Side-chain replacements in a minibinder against Tol-pal system-associated acyl-CoA thioesterase

The target is the Tol-pal system-associated acyl-CoA thioesterase from Alphaproteobacteria.

Target sequence: MKPHDFEWPVRVYYEDTDSGGVVYHSIYLNYLERARTEWLRSMGFDQSALARERGLVFAVSRIQVHFLAPARMDDALMITLTLAKQGGASLQLQQQIQRLSDSSVLIRADVRIAMLNGEFRPTRIPPDLLQQTF

Starting binder sequence: SELSFALKILKDGDYDFTLLIEFLPDGRVRVRIEEGDKQITVTFKQGDDIKESAAKAFEEIAKAAEQ

A model of the two together, with the target as the first chain:
């Protein structure tokens, strides 16, 4: 059984935290985004080149985040990602943020990203990109 | 009330709640905060990214609570 398709490690630093050493809620969104970016990179998506050369971008159309428990200064985290559903113009992703020291799940997220063209309208994900390791 | 629930989340840094952000077809952004059976929804003009939309929603909720 395969619990997820991709992992990205993050260390919590003071810059991510409030005065009590707890990560700001908005910072978790940064961690989730980094993992999505690195996942796409690992699949061969150079997002800058894709935008520049083909006029195509992925954009979040919907994100739902369940904040279960806080991350704190110096926590070592693992951000996970699973491709839950592949549509013609969109991908539905499931992500978690886990603390490595105790295996706690701190954050669960469902993220829908859509491919947009140069007019910022939904467009089909090019078939050559779909034949990679999805 | 819904304002009391939202104020608790904002002031105490509470956890075990859900944040939903949707970018609507008409260009608006809808943000919903849910905890148990309680929820509050704020809708506003198109934001540029998810973090700014979340921060703006929290600010709007805090402003409403002060009145």
């Amino acid at each position: 059984m395969k619990p997820h398709d991709f992992e990205w490690p993050v260390r919590v630093y003071y810059e991510d935290t409030d005065s009590g050493g707890v990560v700001y809620h908005s910072i978790y969104l940064n961690y989730l985004e980094r993992a999505r970016t690195e996942w796409l990179r690992s699949m061969g998506f150079d997002q800058s080149a894709l935008a520049r050369e083909r006029g195509l971008v992925f954009a979040v159309s919907r994100i739902q985040v369940h904040f279960l428990a806080p991350a704190r200064m110096d926590d070592a985290l693992m951000i996970t990602l699973t491709l839950a559903k592949q549509g013609g113009a969109s991908l539905q992703l499931q992500q978690q943020i886990q603390r490595l020291s105790d295996s706690s799940v701190l954050i669960r997220a469902d993220v829908r990203i859509a491919m947009l063209n140069g007019e910022f309208r939904p467009t089909r994900i090019p078939p050559d990109l779909l034949q990679q390791t999805f | 009330s819904e304002l009391s629930f939202a104020l608790k989340i904002l002031k105490d840094g509470d956890y075990d709640f859900t944040l939903l952000i949707e970018f609507l077809p008409d260009g608006r952004v809808r943000v919903r905060i849910e905890e148990g059976d309680k929820q509050i929804t704020v809708t506003f003009k198109q934001g540029d990214d998810i973090k700014e939309s979340a921060a703006k929603a929290f600010e709007e909720i805090a402003k409403a609570a002060e009145q």

All structures here are computed, so every effect on binding is a prediction rather than a measurement.

(1) The first candidate carries T18→P/L20→V/F44→I. In the binder's first strand, T18 rests on target Q64, and L20 on target R62 and Q64; F44, in the third strand, makes no lasting contact. The set is predicted to weaken binding, and the starting design remains the parent sequence. No reliable complex emerges. Proline is a plausible cause, since it lacks a backbone NH and fits poorly within a strand.

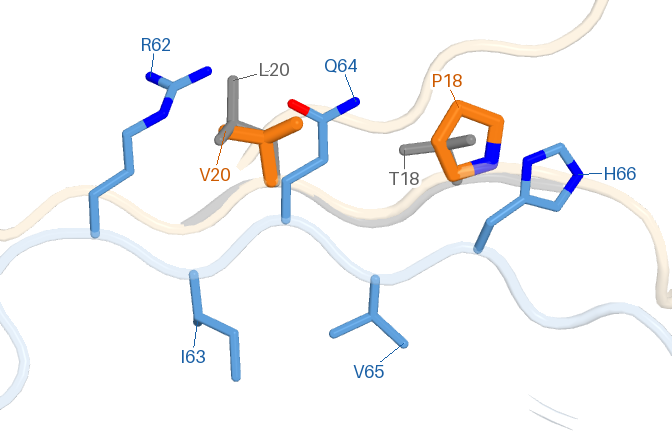
Binder replacements T18→P and L20→V beside target R62 to H66, with old side chains gray, new ones orange and target residues blue. Throughout, dashed lines are the polar contacts of just the one model drawn; the text goes by what most predictions agree on, which may be fewer bonds.

(2) In T18→S/F23→A/K51→A, the original binder side chains touch target Q64, S61 and N30, respectively, the last with a hydrogen bond. Predicted binding is essentially unchanged, and the replacements are not kept. Binder S18 lies against target H66, A23 retains the backbone hydrogen bond to target S61, and A51 only grazes the surface. Binder D16 loses its bond to target H66. The three original side chains appear dispensable, at least together.

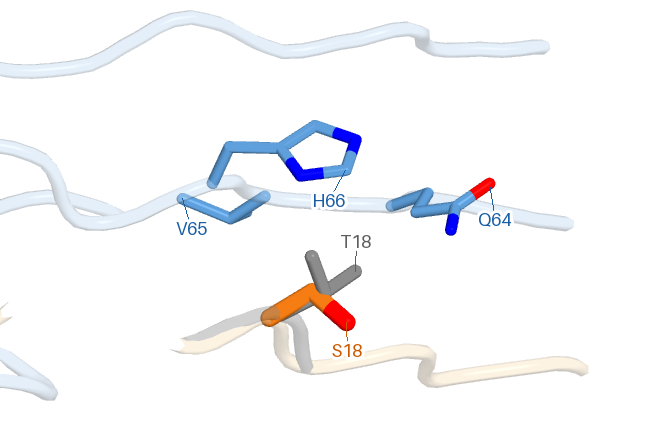
Binder replacement T18→S with target Q64, V65 and H66.

(3) D14→L/F17→A/L19→K alters a loop and the first strand. Binder D14 brushes target H25, F17 sits against target H25 and F67, and L19 also meets that phenylalanine. By the model, this candidate is far less likely to bind, and it is dropped. It has no dependable placement on the target. Removing an aromatic ring and adding a charge beside target F67 probably spoils a hydrophobic cluster, though the effects cannot be separated.

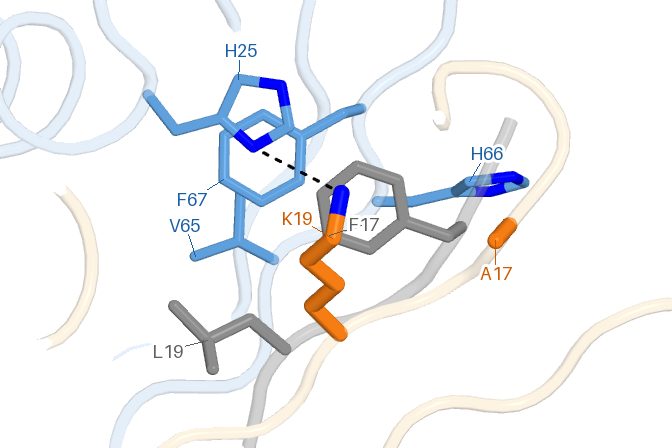
Binder replacements F17→A and L19→K with target H25, V65, H66 and F67.

(4) The next candidate is G13→A/Y15→F/L19→H. Binder G13 has no regular partner, whereas Y15 nestles among target H25, Y28 and F67 to P70, hydrogen bonding to Y28; binder L19 adjoins target F67. The combination is predicted to weaken binding greatly, so the parent sequence stands. The model cannot place this binder with confidence. The missing tyrosine hydroxyl, a polar histidine at a hydrophobic position, or both could be responsible.

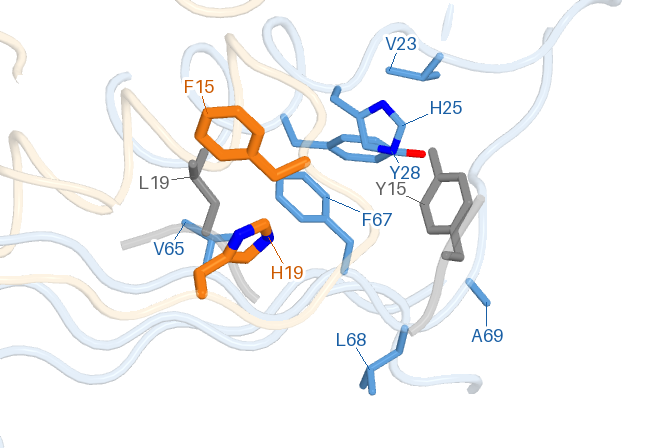
Binder replacements Y15→F and L19→H, overlaid on the parent sequence's pose, with target residues including H25, Y28, V65 and F67.

(5) With D16→E/L19→A/E22→Y, the contacts involved are a hydrogen bond to target H66, packing against target F67 and a salt bridge to target R62, in that order. The candidate is less likely to bind, by the model, and is set aside. All three interactions disappear, although the backbone bonds at binder positions 16 and 19 persist and Y22 leans on target R62. New contacts from binder T18 and F58 apparently do not compensate. Alanine's failure to reach target F67 is one likely cost.

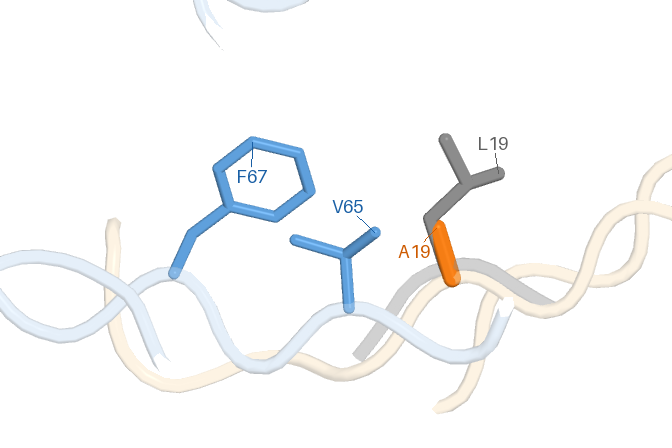
Binder replacement L19→A with target V65 and F67.

(6) D14→G/Y15→W/D16→P rewrites the loop before the first strand. Binder D14 skims target H25, Y15 occupies the pocket around target Y28, and D16 hydrogen bonds to target H66 and the F67 backbone. The change is predicted to strengthen binding, and this candidate becomes the parent sequence. Binder W15 keeps the tyrosine's packing partners and adds target I107, P16 rests on target L68, and G14 makes no steady contact. The hydrogen bonds from positions 15 and 16 are lost, while binder T18 gains one to target H66. A larger ring and a more constrained backbone at position 16 may outweigh those losses, but no replacement is tested alone.

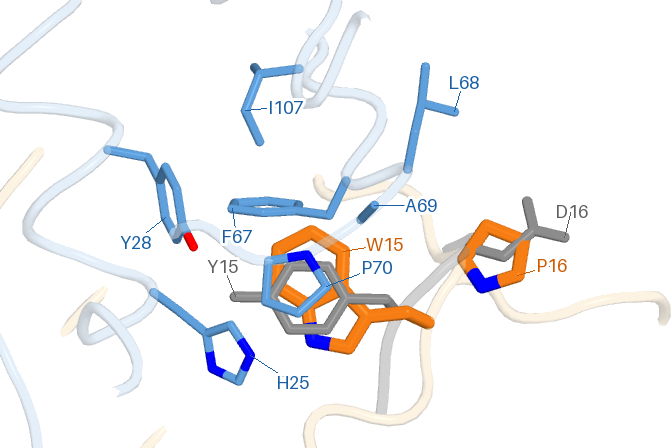
Binder replacements Y15→W and D16→P with target H25, Y28, F67 to P70 and I107.

(7) L20→V shortens a binder side chain that spans target R62 and Q64. Modelled binding stays about level, and leucine is retained. Valine touches only Q64 of that pair; binder T18 now packs against target H66, and binder R32 approaches the like-charged target R62. This tolerance suggests that the loss in candidate 1 involves its other replacements.

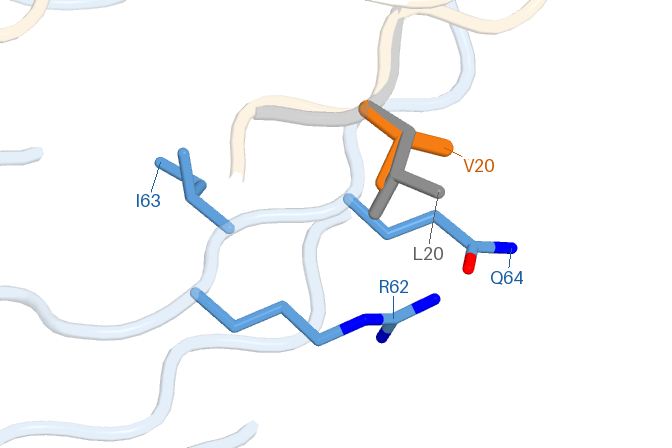
Binder replacement L20→V with target R62, I63 and Q64.

(8) P16→A/L20→F/E22→R replaces the binder's proline on target L68, its leucine across target R62 and Q64, and its glutamate paired with that arginine. Together they are predicted to weaken binding sharply and are discarded. No trustworthy pose is available to inspect. Repulsion between binder R22 and target R62 is a reasonable suspect, possibly compounded by a bulky neighbor and a looser loop.

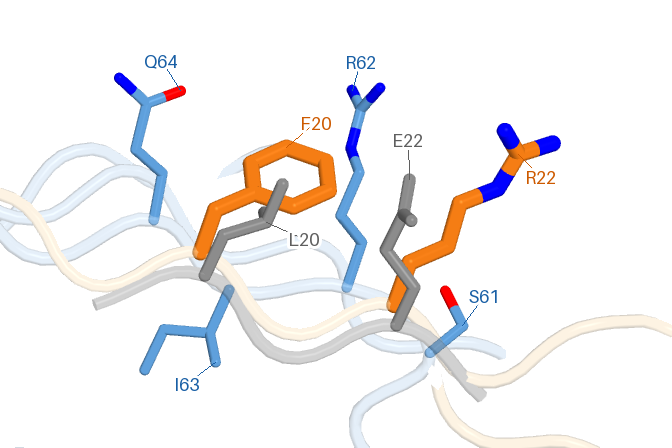
Binder replacements L20→F and E22→R with target S61 to Q64.

(9) I21→Q/E22→H/F23→S covers consecutive strand positions. Binder I21 meets target I63, E22 forms the salt bridge to target R62, and F23 lies over target V60 and S61. The model makes this candidate less likely to bind, and it goes no further. Backbone pairing survives and binder H22 touches target R62, but the salt bridge and the packing on either side vanish. Since candidate 2 tolerates a small residue at position 23, losing the isoleucine may matter more than losing the ring.

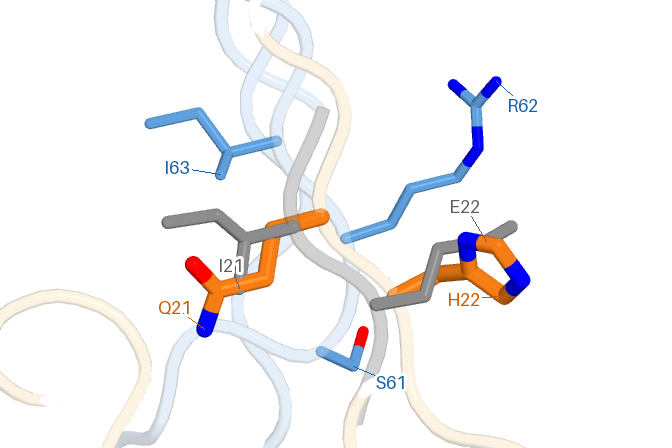
Binder replacements I21→Q and E22→H with target S61, R62 and I63.

(10) The single replacement E22→N neutralizes the binder's salt-bridge partner for target R62. It has little effect on predicted binding and is not adopted. Asparagine makes only glancing contact with target S61 and R62; elsewhere, binder T18 gains packing on target H66 and P16 loses it on target L68. The salt bridge thus seems optional, and its loss alone is unlikely to explain candidates 5 and 9.

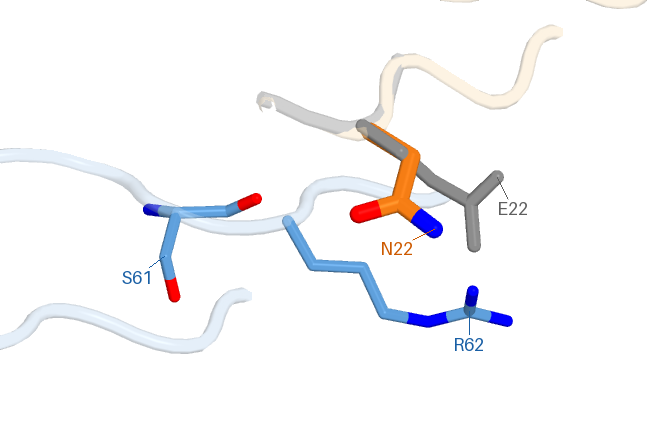
Binder replacement E22→N with target S61 and R62.

(11) L19→I changes a binder residue that contacts target F67 and shares a backbone hydrogen bond with target V65. By the model, the candidate is about as likely to bind as the parent sequence, which is kept. Isoleucine preserves both interactions. Set beside the candidates with lysine, histidine or alanine here, this suggests a need for hydrophobic bulk, with some freedom in branching.

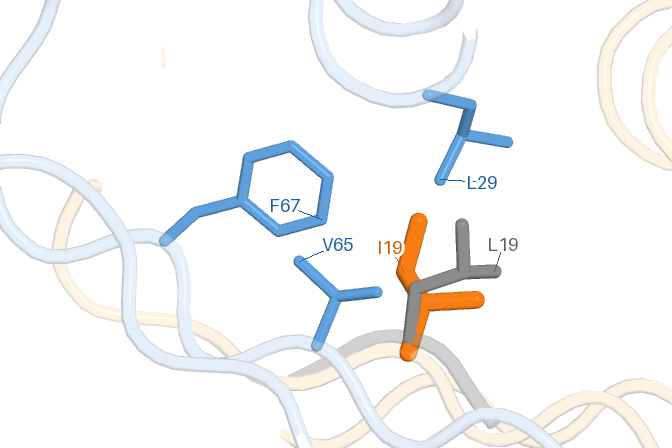
Binder replacement L19→I with target L29, V65 and F67.

(12) L20→I makes the same exchange at the binder position facing target R62 and Q64. No appreciable change in binding is predicted, and leucine stays. Like valine, isoleucine holds only the contact with target Q64, while binder T18 settles against target H66 and binder R32 nears target R62. Packing on the arginine from position 20 appears to add little.

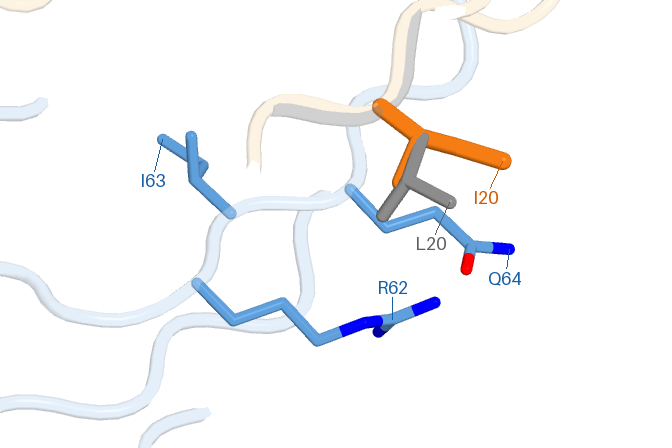
Binder replacement L20→I with target R62, I63 and Q64.

(13) The candidate I9→T/P16→I/T18→L spans the first helix, loop and strand. Binder I9 lightly touches target H25, P16 lies on target L68, and T18 contacts target Q64 and hydrogen bonds to target H66. It is predicted to weaken binding substantially and is rejected. Binder T9 has no stable contact, I16 merely skims target H66 and F67, and L18 packs without the hydrogen bond. The unchanged binder W15 loses target Y28, F67 and L68, suggesting that surrounding residues help seat its ring.

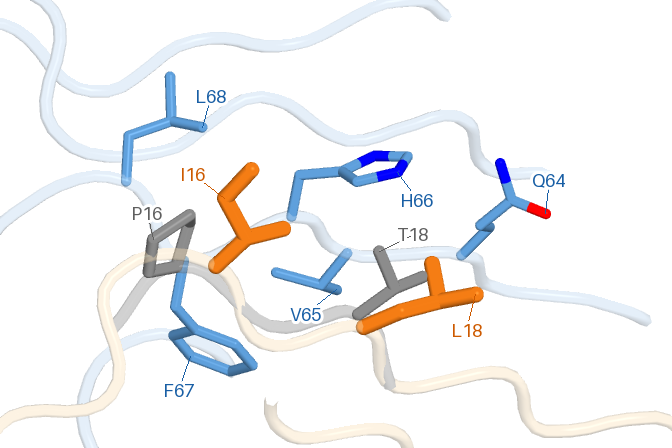
Binder replacements P16→I and T18→L with target Q64 to L68.

(14) I50→V removes one carbon from a residue in the binder's second helix that sits against target L29, V60 and I63. The replacement is predicted to strengthen binding and enters the parent sequence. Valine touches the same residues, so the contacts do not explain the gain. A smaller side chain may simply fit this hydrophobic patch more comfortably.

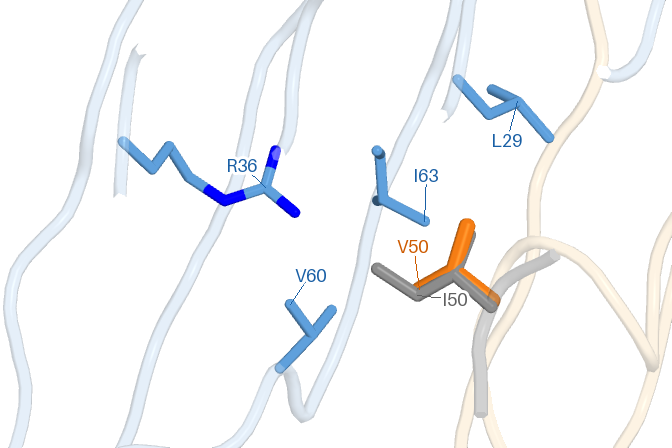
Binder replacement I50→V with target L29, R36, V60 and I63.

(15) F17→D/L20→M/F58→E exchanges two binder rings that touch target H25, with F17 also reaching target F67, and the leucine over target R62 and Q64. The result is much less likely to bind, by the model, and is not carried forward. Binder M20 preserves the leucine's contacts, but D17 keeps only its backbone bond and E58 leaves the interface. Binder W15 loses target Y28, L68 and A69. The two acids probably disrupt the aromatic cluster, a loss that a new salt bridge from binder E22 to target R112 does not offset.

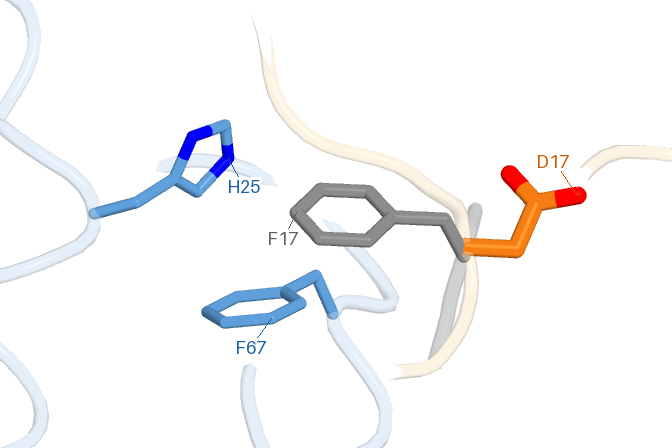
Binder replacement F17→D with target H25 and F67.

(16) D12→E/K51→A/A55→R falls in the binder's helices, where K51 touches target N30 and the other two residues have no consistent partner. By the model, this candidate is more likely to bind, and it becomes the parent sequence. Binder E12 remains unengaged, A51 grazes target S26, L29 and N30, and R55 just reaches target S26. These faint contacts offer no clear explanation. K51→A also occurs in the neutral candidate 2, and the gain cannot be assigned to any one replacement.

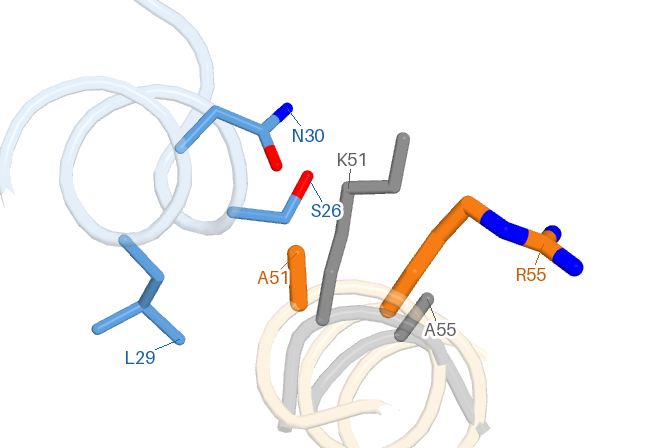
Binder replacements K51→A and A55→R with target S26, L29 and N30.

(17) In F17→L/F23→S/A54→L, the original binder residues cover target H25 and F67, V60 and S61, and S26 and L29, respectively. The set is predicted to weaken binding severely, leaving the parent sequence in place. Binder L17 keeps its partners and S23 its backbone bond, but the pose shifts: L54 has no steady contact, and V50 comes off target L29, V60 and I63. Leucine may be too large for the space at position 54, pushing the helix away, although it is not tested separately.

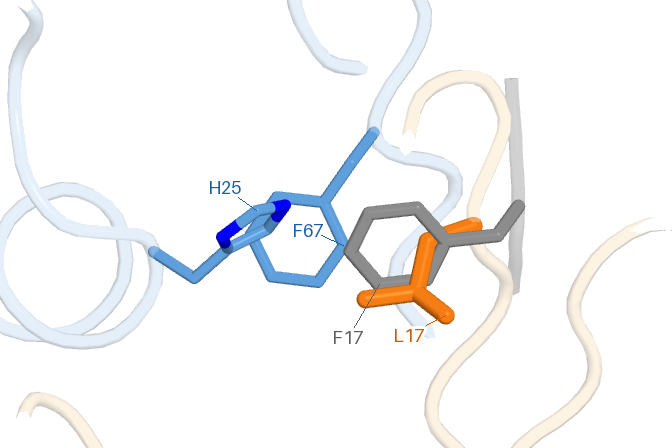
Binder replacement F17→L with target H25 and F67.

The best design overall is candidate 16, which carries D12→E/D14→G/Y15→W/D16→P/I50→V/K51→A/A55→R and is, by the model, far more likely to bind than the starting design.

Final binder sequence: SELSFALKILKEGGWPFTLLIEFLPDGRVRVRIEEGDKQITVTFKQGDDVAESARKAFEEIAKAAEQ

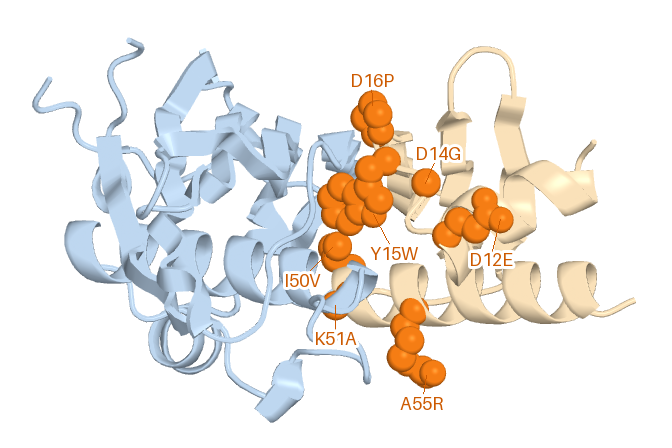
The final complex, with the target pale blue, the binder pale orange and side chains that differ from the start shown as orange spheres.

The predictions favor a binder strand whose positions 17, 19, 21 and 23 form backbone hydrogen bonds with target F67, V65, I63 and S61. In the preceding loop, they favor tryptophan at binder position 15, flanked by glycine and proline, filling the pocket lined by target H25, Y28, F67 to P70 and I107. The preferred binder also has aromatic residues at 17 and 58 around target H25, leucine or isoleucine at 19 against target F67, and a hydrophobic residue at 21 against target I63. Its second helix does best with compact nonpolar side chains near target L29, namely valine at 50 and alanine at 54.

Other binder positions appear more permissive: 20 accepts leucine, valine or isoleucine, 22 can do without its salt bridge, and serine at 18 is tolerated together with alanine at 23. The predictions argue against proline within the strand, charged or polar residues at 17, 19, 21 and 58, alanine at 19, a positive charge facing target R62 from position 22, added bulk at 54, and changes that unseat binder W15. These cautions come from combined replacements, so each is an inference about an individual position.